# Engineering a Minibinder Against a Fis Family Regulator

The target was a two-component, sigma54-specific transcriptional regulator of the Fis family, from Prolixibacteraceae.

Target sequence (possibly a single domain): MKVLVIDDEINFTEEIEEFLLNQGYISFTANNVHKGRAILKSQDIDLLILDVRLKGISGLDILKEVKQSYPKLEVIIVSAHGDMETVITALRNGAIDYLKKPFRHTDIQIAIQRTRKFLDLQRVIKNMEEKTSLISKTCKKRSSAISLAKVNKSRIFWNWP

Starting binder: MSRPPLLRRLLELIPAKFRLLDFDEFREERRDGSGGDDDVDRFLRYYRRINDELIDVLEAIAQ

A model of the two together, with the target as the first chain:
């Protein structure tokens, strides 16, 4: 799995790069948006770890740009400040997770592992869709079961698309 | 094939499934009316729990 880290804090990108290498990931770092964009064009990046506060541009604006240009790219937003509006905006714009700095190495490890699992599931489900239409019927049944299980505690069912 | 299968729609909606969160369920997990960082941390734990539940369902369907 190829991981890109975009953050203007050199110590942070060096620390995360060392951690990622020790975990067996292929890692890339960029300390500015221009280098980050160049790496996205030249490499098949699977996961972007993106700081919200970058010189001259918001990481949330970069999030929108990269999800539009690279729809399969998953993004974890990281930030020293995380008010509710910023977190909601990041998740609504397609970030898979949001980590508040400072975080432990285990926190980012779990977030990356969850992302890898999701990417693997997307591939498996795509192959199943190519082989059978029965998966669509099964998914409707399980989706209803999830919504019904939450009806006792949740109104999410009423807002499901 | 004008409509994607439901499983693919669920995976594509993971970021948008925030609208599927039950604010009453989230609110019931609060013990006081605190705002700010406590609410953010509680929201992220809730969001990640919902993600894990969804992944578990998708794994069961994919088998």
């Amino acid at each position: 799995m190829k991981v890109l880290v975009i953050d203007d804090e050199i110590n942070f990108t060096e620390e995360i790069e060392e951690f990622l290498l020790n975990q067996g990931y292929i890692s890339f770092t960029a300390n500015n948006v221009h280098k980050g964009r160049a790496i996205l064009k030249s490499q098949d990046i699977d996961l972007l770890i993106l700081d919200v506060r970058l010189k001259g541009i918001s990481g949330l604006d970069i999030l929108k740009e990269v999800k539009q240009s690279y729809p399969k790219l998953e993004v974890i937003i990281v930030s020293a400040h995380g008010d509710m509006e910023t977190v909601i905006t990041a998740l609504r714009n397609g970030a898979i997770d949001y980590l508040k700095k400072p975080f432990r190495h285990t926190d980012i490890q779990i977030a990356i592992q969850r992302t890898r699992k999701f990417l693997d599931l997307q591939r498996v489900i795509k192959n199943m869709e190519e082989k059978t239409s029965l998966i669509s019927k099964t998914c409707k049944k399980r989706s209803s079961a999830i919504s019904l299980a939450k009806v006792n505690k949740s109104r999410i069912f009423w807002n499901w698309p | 094939m004008s409509r994607p299968p439901l499983l693919r729609r669920l995976l594509e909606l993971i970021p948008a499934k925030f609208r599927l969160l039950d604010f009453d369920e989230f609110r019931e997990e609060r013990r006081d009316g605190s705002g700010g960082d406590d609410d953010v941390d509680r929201f992220l734990r809730y969001y990640r729990r919902i993600n894990d539940e969804l992944i578990d369902v998708l794994e069961a369907i994919a088998q």

All structures and outcomes described here were predicted by computation, not measured by experiment.

## Contacts along the two binder helices

Step 1 applied D22->H/L58->N to the starting binder, the first working design. D22 had rested against target R155 and I156, and L58 against target L121 and I125. The variant was predicted to bind less strongly and was dropped. It could not be placed reliably on the target. Polar asparagine probably suited the two aliphatic partners poorly, although either mutation could have been responsible.

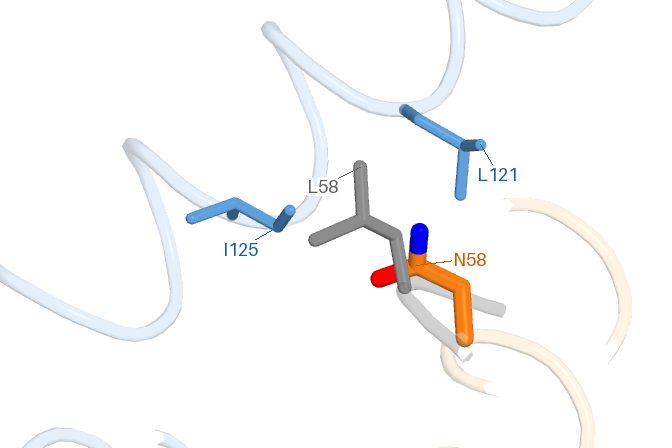
L58->N, overlaid on the earlier pose beside target L121 and I125, with the old side chain gray, the new one orange and target residues blue. Only one of the repeated predictions is pictured each time, with dashes for its possible hydrogen bonds; some don't hold up in repeat predictions, and the text doesn't count them.

Step 2 tried L21->I/L44->D. L21 had grazed target I156, while L44, in helix 2, lay against target V87 and Y98. Predicted binding suffered, and the pair was discarded. No dependable pose emerged, but burying a carboxylate against hydrophobic residues was a plausible cost.

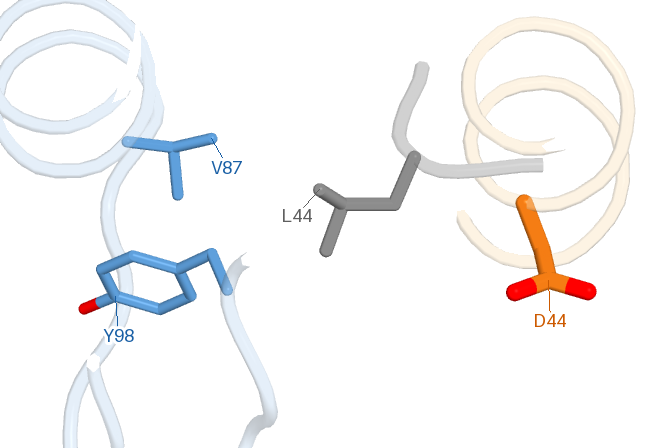
L44->D, overlaid on the earlier pose beside target V87 and Y98.

Step 3 combined L6->D/R48->P/L58->Y. On the target, L6 had touched C139 and K140, and L58 had touched L121 and I125. Binder R48 had formed a salt bridge with target D97, hydrogen-bonded to the Y98 backbone and lain against R114. In the model, these mutations strongly disfavored complex formation and were rejected. The pose was uncertain. Proline may have distorted helix 2, though its effect was not isolated.

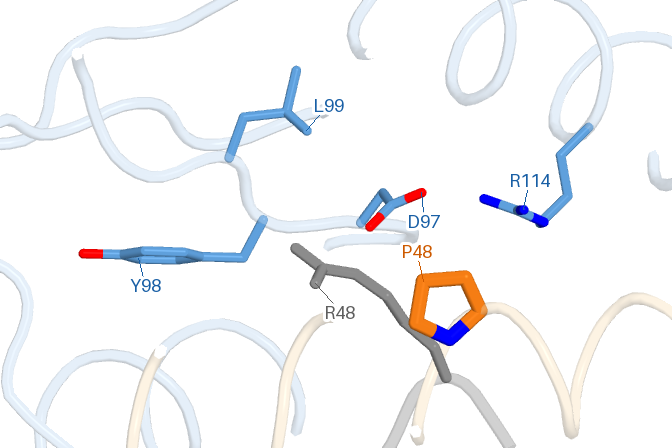
R48->P with target D97, Y98, L99 and R114.

## The interface rim and the contact with target D97

Step 4 made E53->Q at a helix 2 position that only brushed target K150. The variant was expected to bind on par with the working design and was not kept. The binder shifted, pressing R48 against target D97, while Q53 found no lasting partner. The charge at 53 apparently mattered little.

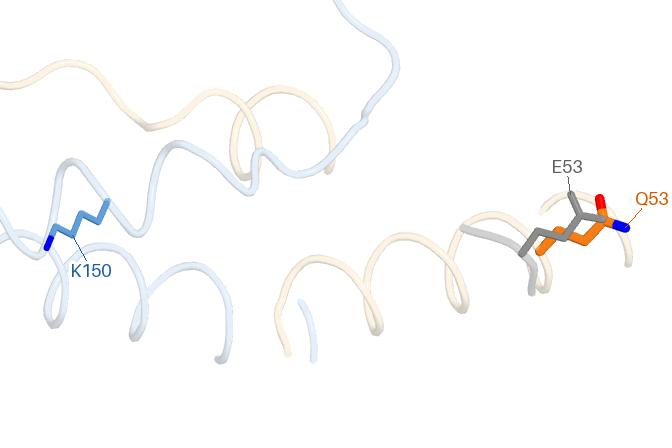
E53->Q near target K150.

Step 5, E53->D, shortened the same side chain near target K150 but preserved its charge. Modelling suggested that binding would be essentially untouched, so E53 stayed. D53 made no stable contact. In the shifted pose, binder F43 and R48 packed against target I88 and D97, respectively, while binder I55 left target R114.

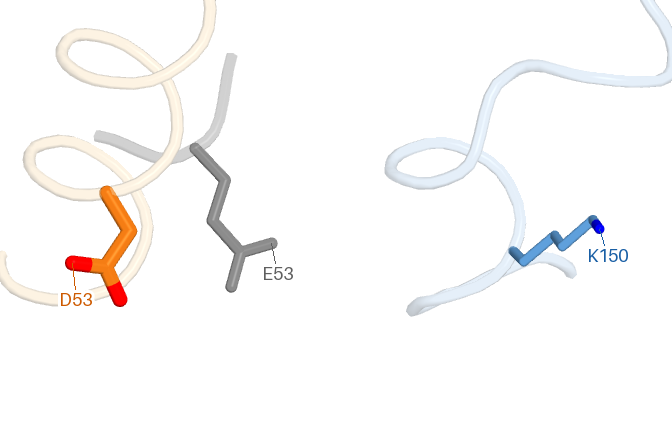
E53->D near target K150.

Step 6 introduced L20->V in helix 1, where leucine had skimmed target I156 and N159. The modelled variant seemed to bind about as strongly as the working design and was set aside. Valine had no consistent partner, and a shift separated binder L11 from target Q122. Position 20 was probably too peripheral to contribute much.

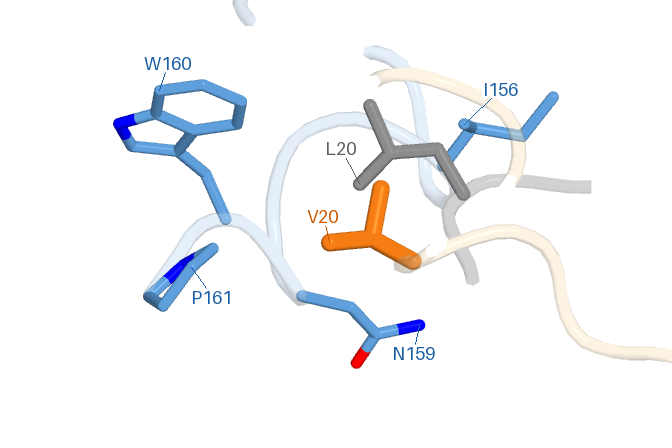
L20->V with target I156, N159, W160 and P161.

Step 7, L6->R, replaced the leucine lying against target C139 and K140. Predicted binding was largely unaffected, and L6 remained. R6 held no steady contact. As the binder moved, L7 left target I125, but binder L58 reached target F118 and binder A62 reached target V124, perhaps in compensation.

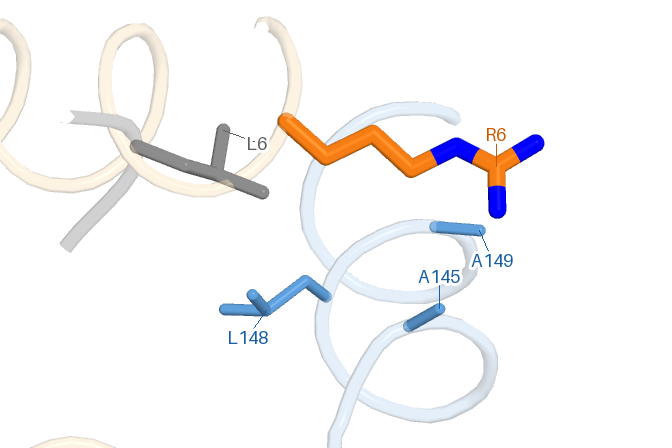
L6->R near target A145, L148 and A149, with the old binder overlaid on the new pose.

Step 8 paired R48->K/A60->Q. R48 had engaged target D97, Y98 and R114, and A60 had grazed target R142. The pair seemed to leave computed complex formation unaffected and was not adopted. Lysine lost the salt bridge but kept the backbone hydrogen bond and the packing with R114. Elsewhere, the shifted binder gained contacts with target I88, L91 and R92 and lost others with F118, Q122 and I125. The salt bridge was presumably dispensable or compensated for.

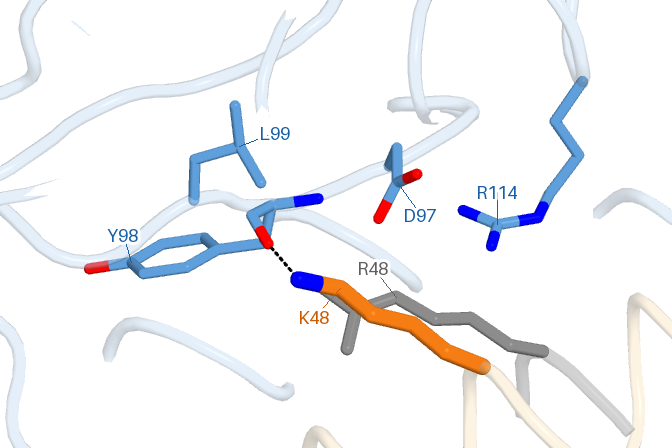
R48->K with target D97, Y98, L99 and R114.

Step 9 tested L21->M/I50->M. L21 had lightly touched target I156, and I50 had no regular partner. Binding was expected to match that of the working design, which was retained. The pose shifted and binder R48 packed against target D97, but M21 merely brushed target R92 and M50 stayed unengaged, so neither methionine was likely to bury much target surface.

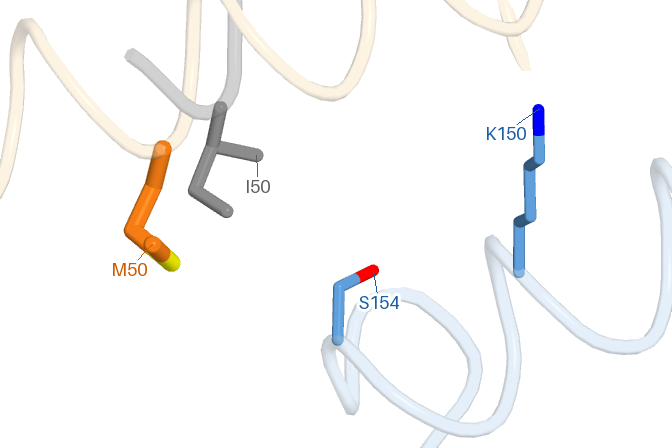
I50->M with target K150 and S154.

## The face of helix 2 and its flanks

Step 10 made Y47->E. The tyrosine had lain against target L91 and I96 and hydrogen-bonded to the I96 backbone. The prediction was that binding would be compromised, so Y47 stayed. No reliable pose was obtained, but glutamate could probably replace neither the ring's hydrophobic surface nor its hydrogen-bonding hydroxyl.

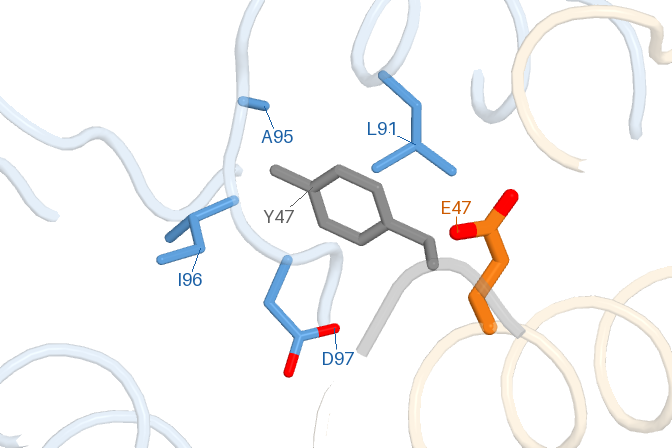
Y47->E with target L91, A95, I96 and D97.

Step 11 introduced V40->I/N51->M. V40 had sat against target G82, D83 and M84, while N51 had skimmed target I96 and R114. The variant was predicted to bind more strongly and became the working design. I40 now touched target D83, M84 and K100, and M51 settled against target I96. The accompanying shift pressed binder R48 against target D97 and parted binder I55 from target K117. Added nonpolar surface probably helped, although the two contributions could not be separated.

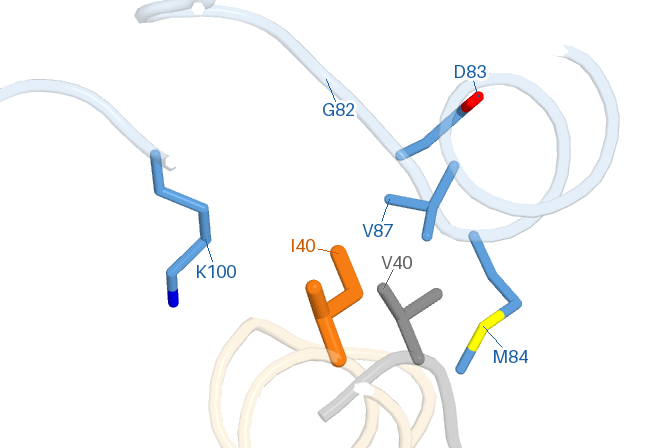
V40->I with target G82, D83, M84, V87 and K100.

Step 12, R8->N/E25->R, changed two helix 1 residues that lacked steady target contacts in the new working design. Computed binding was essentially unchanged, and neither mutation was kept. N8 grazed target E129, R25 remained free, and a shift brought binder I55 and E59 against target K117, the latter with a salt bridge. These extra contacts brought no evident benefit.

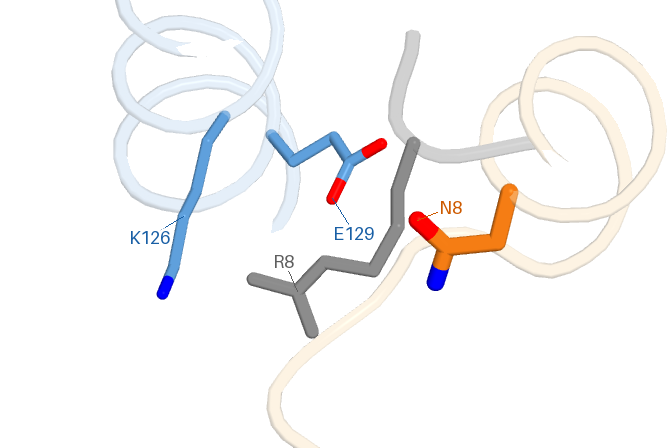
R8->N near target K126 and E129.

Step 13 made L54->I at a helix 2 position with no lasting target contact. Relative to the working design, it greatly favored predicted complex formation and was carried forward. I54 packed against target F157. In helix 1, L10 met target V151, I14 met target W160, and K17 hydrogen-bonded to the target F157 backbone. Because leucine and isoleucine are isomers, shape was the likely cause: branching nearer the backbone may have accommodated F157 and helped seat the surrounding target segment.

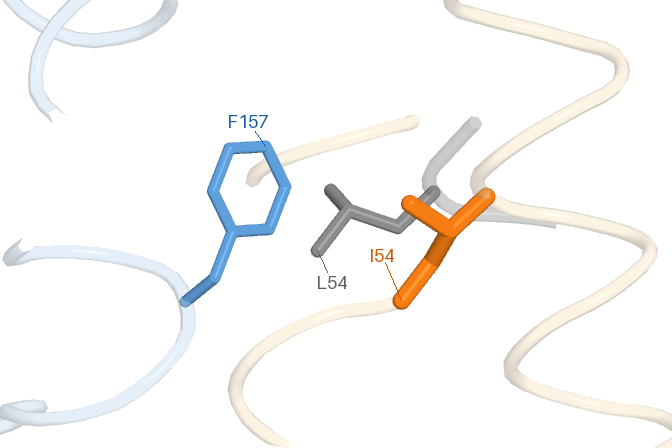
L54->I beside target F157.

Step 14, I55->V, trimmed a residue that had touched target R114, K117 and F118. The variant was expected to show weaker binding and was discarded. Valine reached only K117. Binder L21 gained a backbone hydrogen bond to target R92, but binder L10, I14 and L58 lost target V151, W160 and F157, respectively. Removing one carbon apparently loosened packing well beyond the site.

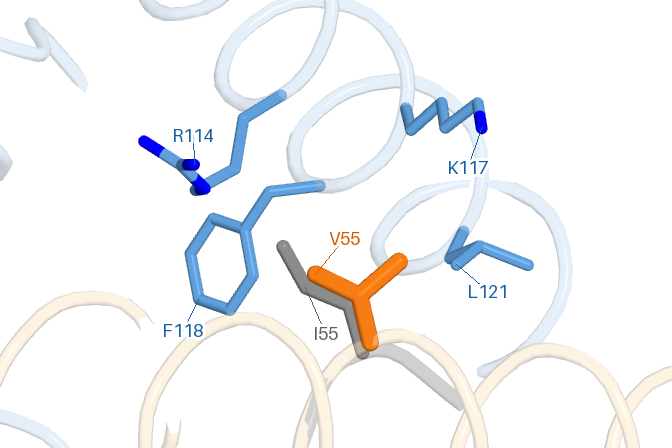
I55->V with target R114, K117, F118 and L121.

## The target surface from M84 to I96

Step 15 combined D39->V/Y47->Q. D39 had brushed target M84, and Y47 had held target L91 and I96. Modelling indicated that binding would be severely compromised, and the pair was rejected. V39 had no stable partner, and Q47 kept only L91, losing the hydrogen bond. Binder M51 gained contacts, but binder K17, F18 and I40 lost theirs with target F157, W158 and K100. Given step 10, removal of the tyrosine was the likelier cause.

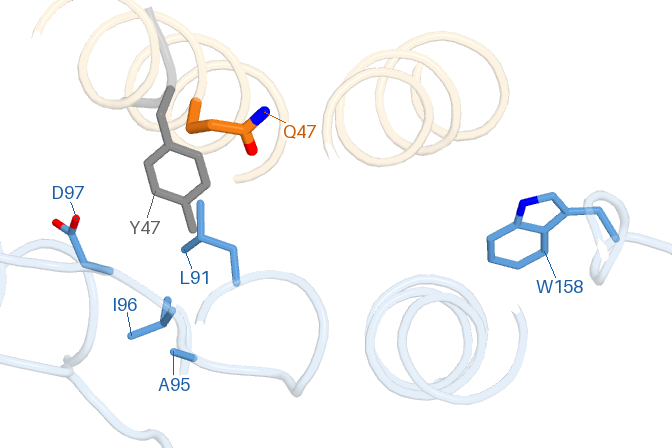
Y47->Q with target L91, A95, I96, D97 and W158.

Step 16 applied L21->M/D24->A/D39->G. By now L21 lay against target L91 and R92, D24 had no steady partner, and D39 grazed target M84. The variant was predicted to bind more strongly, and all three mutations were kept. M21 and G39 retained their predecessors' contacts, while A24 brushed target M84 and I88. Binder E28 gained target M84, and binder F43 lost target I88. Removing two carboxylates near a hydrophobic patch may have helped, but no mutation was tested alone.

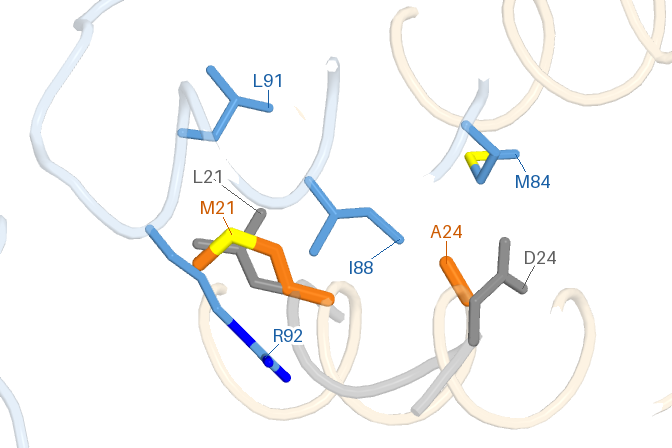
L21->M/D24->A with target M84, I88, L91 and R92.

## The interface as a whole

The best design carried L21->M/D24->A/D39->G/V40->I/N51->M/L54->I. Its interface was modelled with confidence, and its predicted binding was far stronger than that of the starting binder.

Final sequence: MSRPPLLRRLLELIPAKFRLMDFAEFREERRDGSGGDDGIDRFLRYYRRIMDEIIDVLEAIAQ

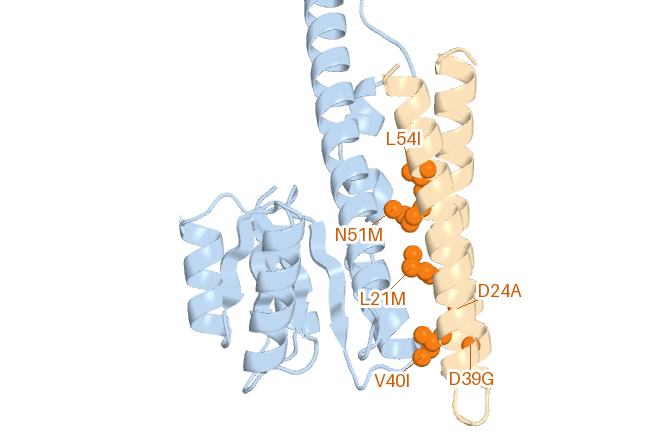
The final complex, with the target pale blue, the binder pale orange and side chains that differ from the start as orange spheres.

The predictions favored a largely hydrophobic face on binder helix 2. I40, F43 and L44 covered the target around M84, V87 and Y98, while binder Y47 supplied both a ring and a hydrogen bond at target I96. Isoleucine was preferred to leucine at binder position 54, against target F157, and to valine at 55, against target F118. Binder L58 covered target L121 and I125. From helix 1, nonpolar I14 and F18 met target F157 and W160, and M21 met target L91. Salt bridges to target R92, D97, K100, R114 and K117 bordered this core, although the one to D97 appeared expendable.

Binder positions 6, 20 and 53 tolerated the single mutations tried, and small uncharged residues at 24 and 39 accompanied a gain. The predictions argued against replacing Y47 with glutamate or glutamine and against shortening I55. Less directly, since these came in combinations, they also argued against charge at 44, proline at 48, and asparagine or tyrosine at 58.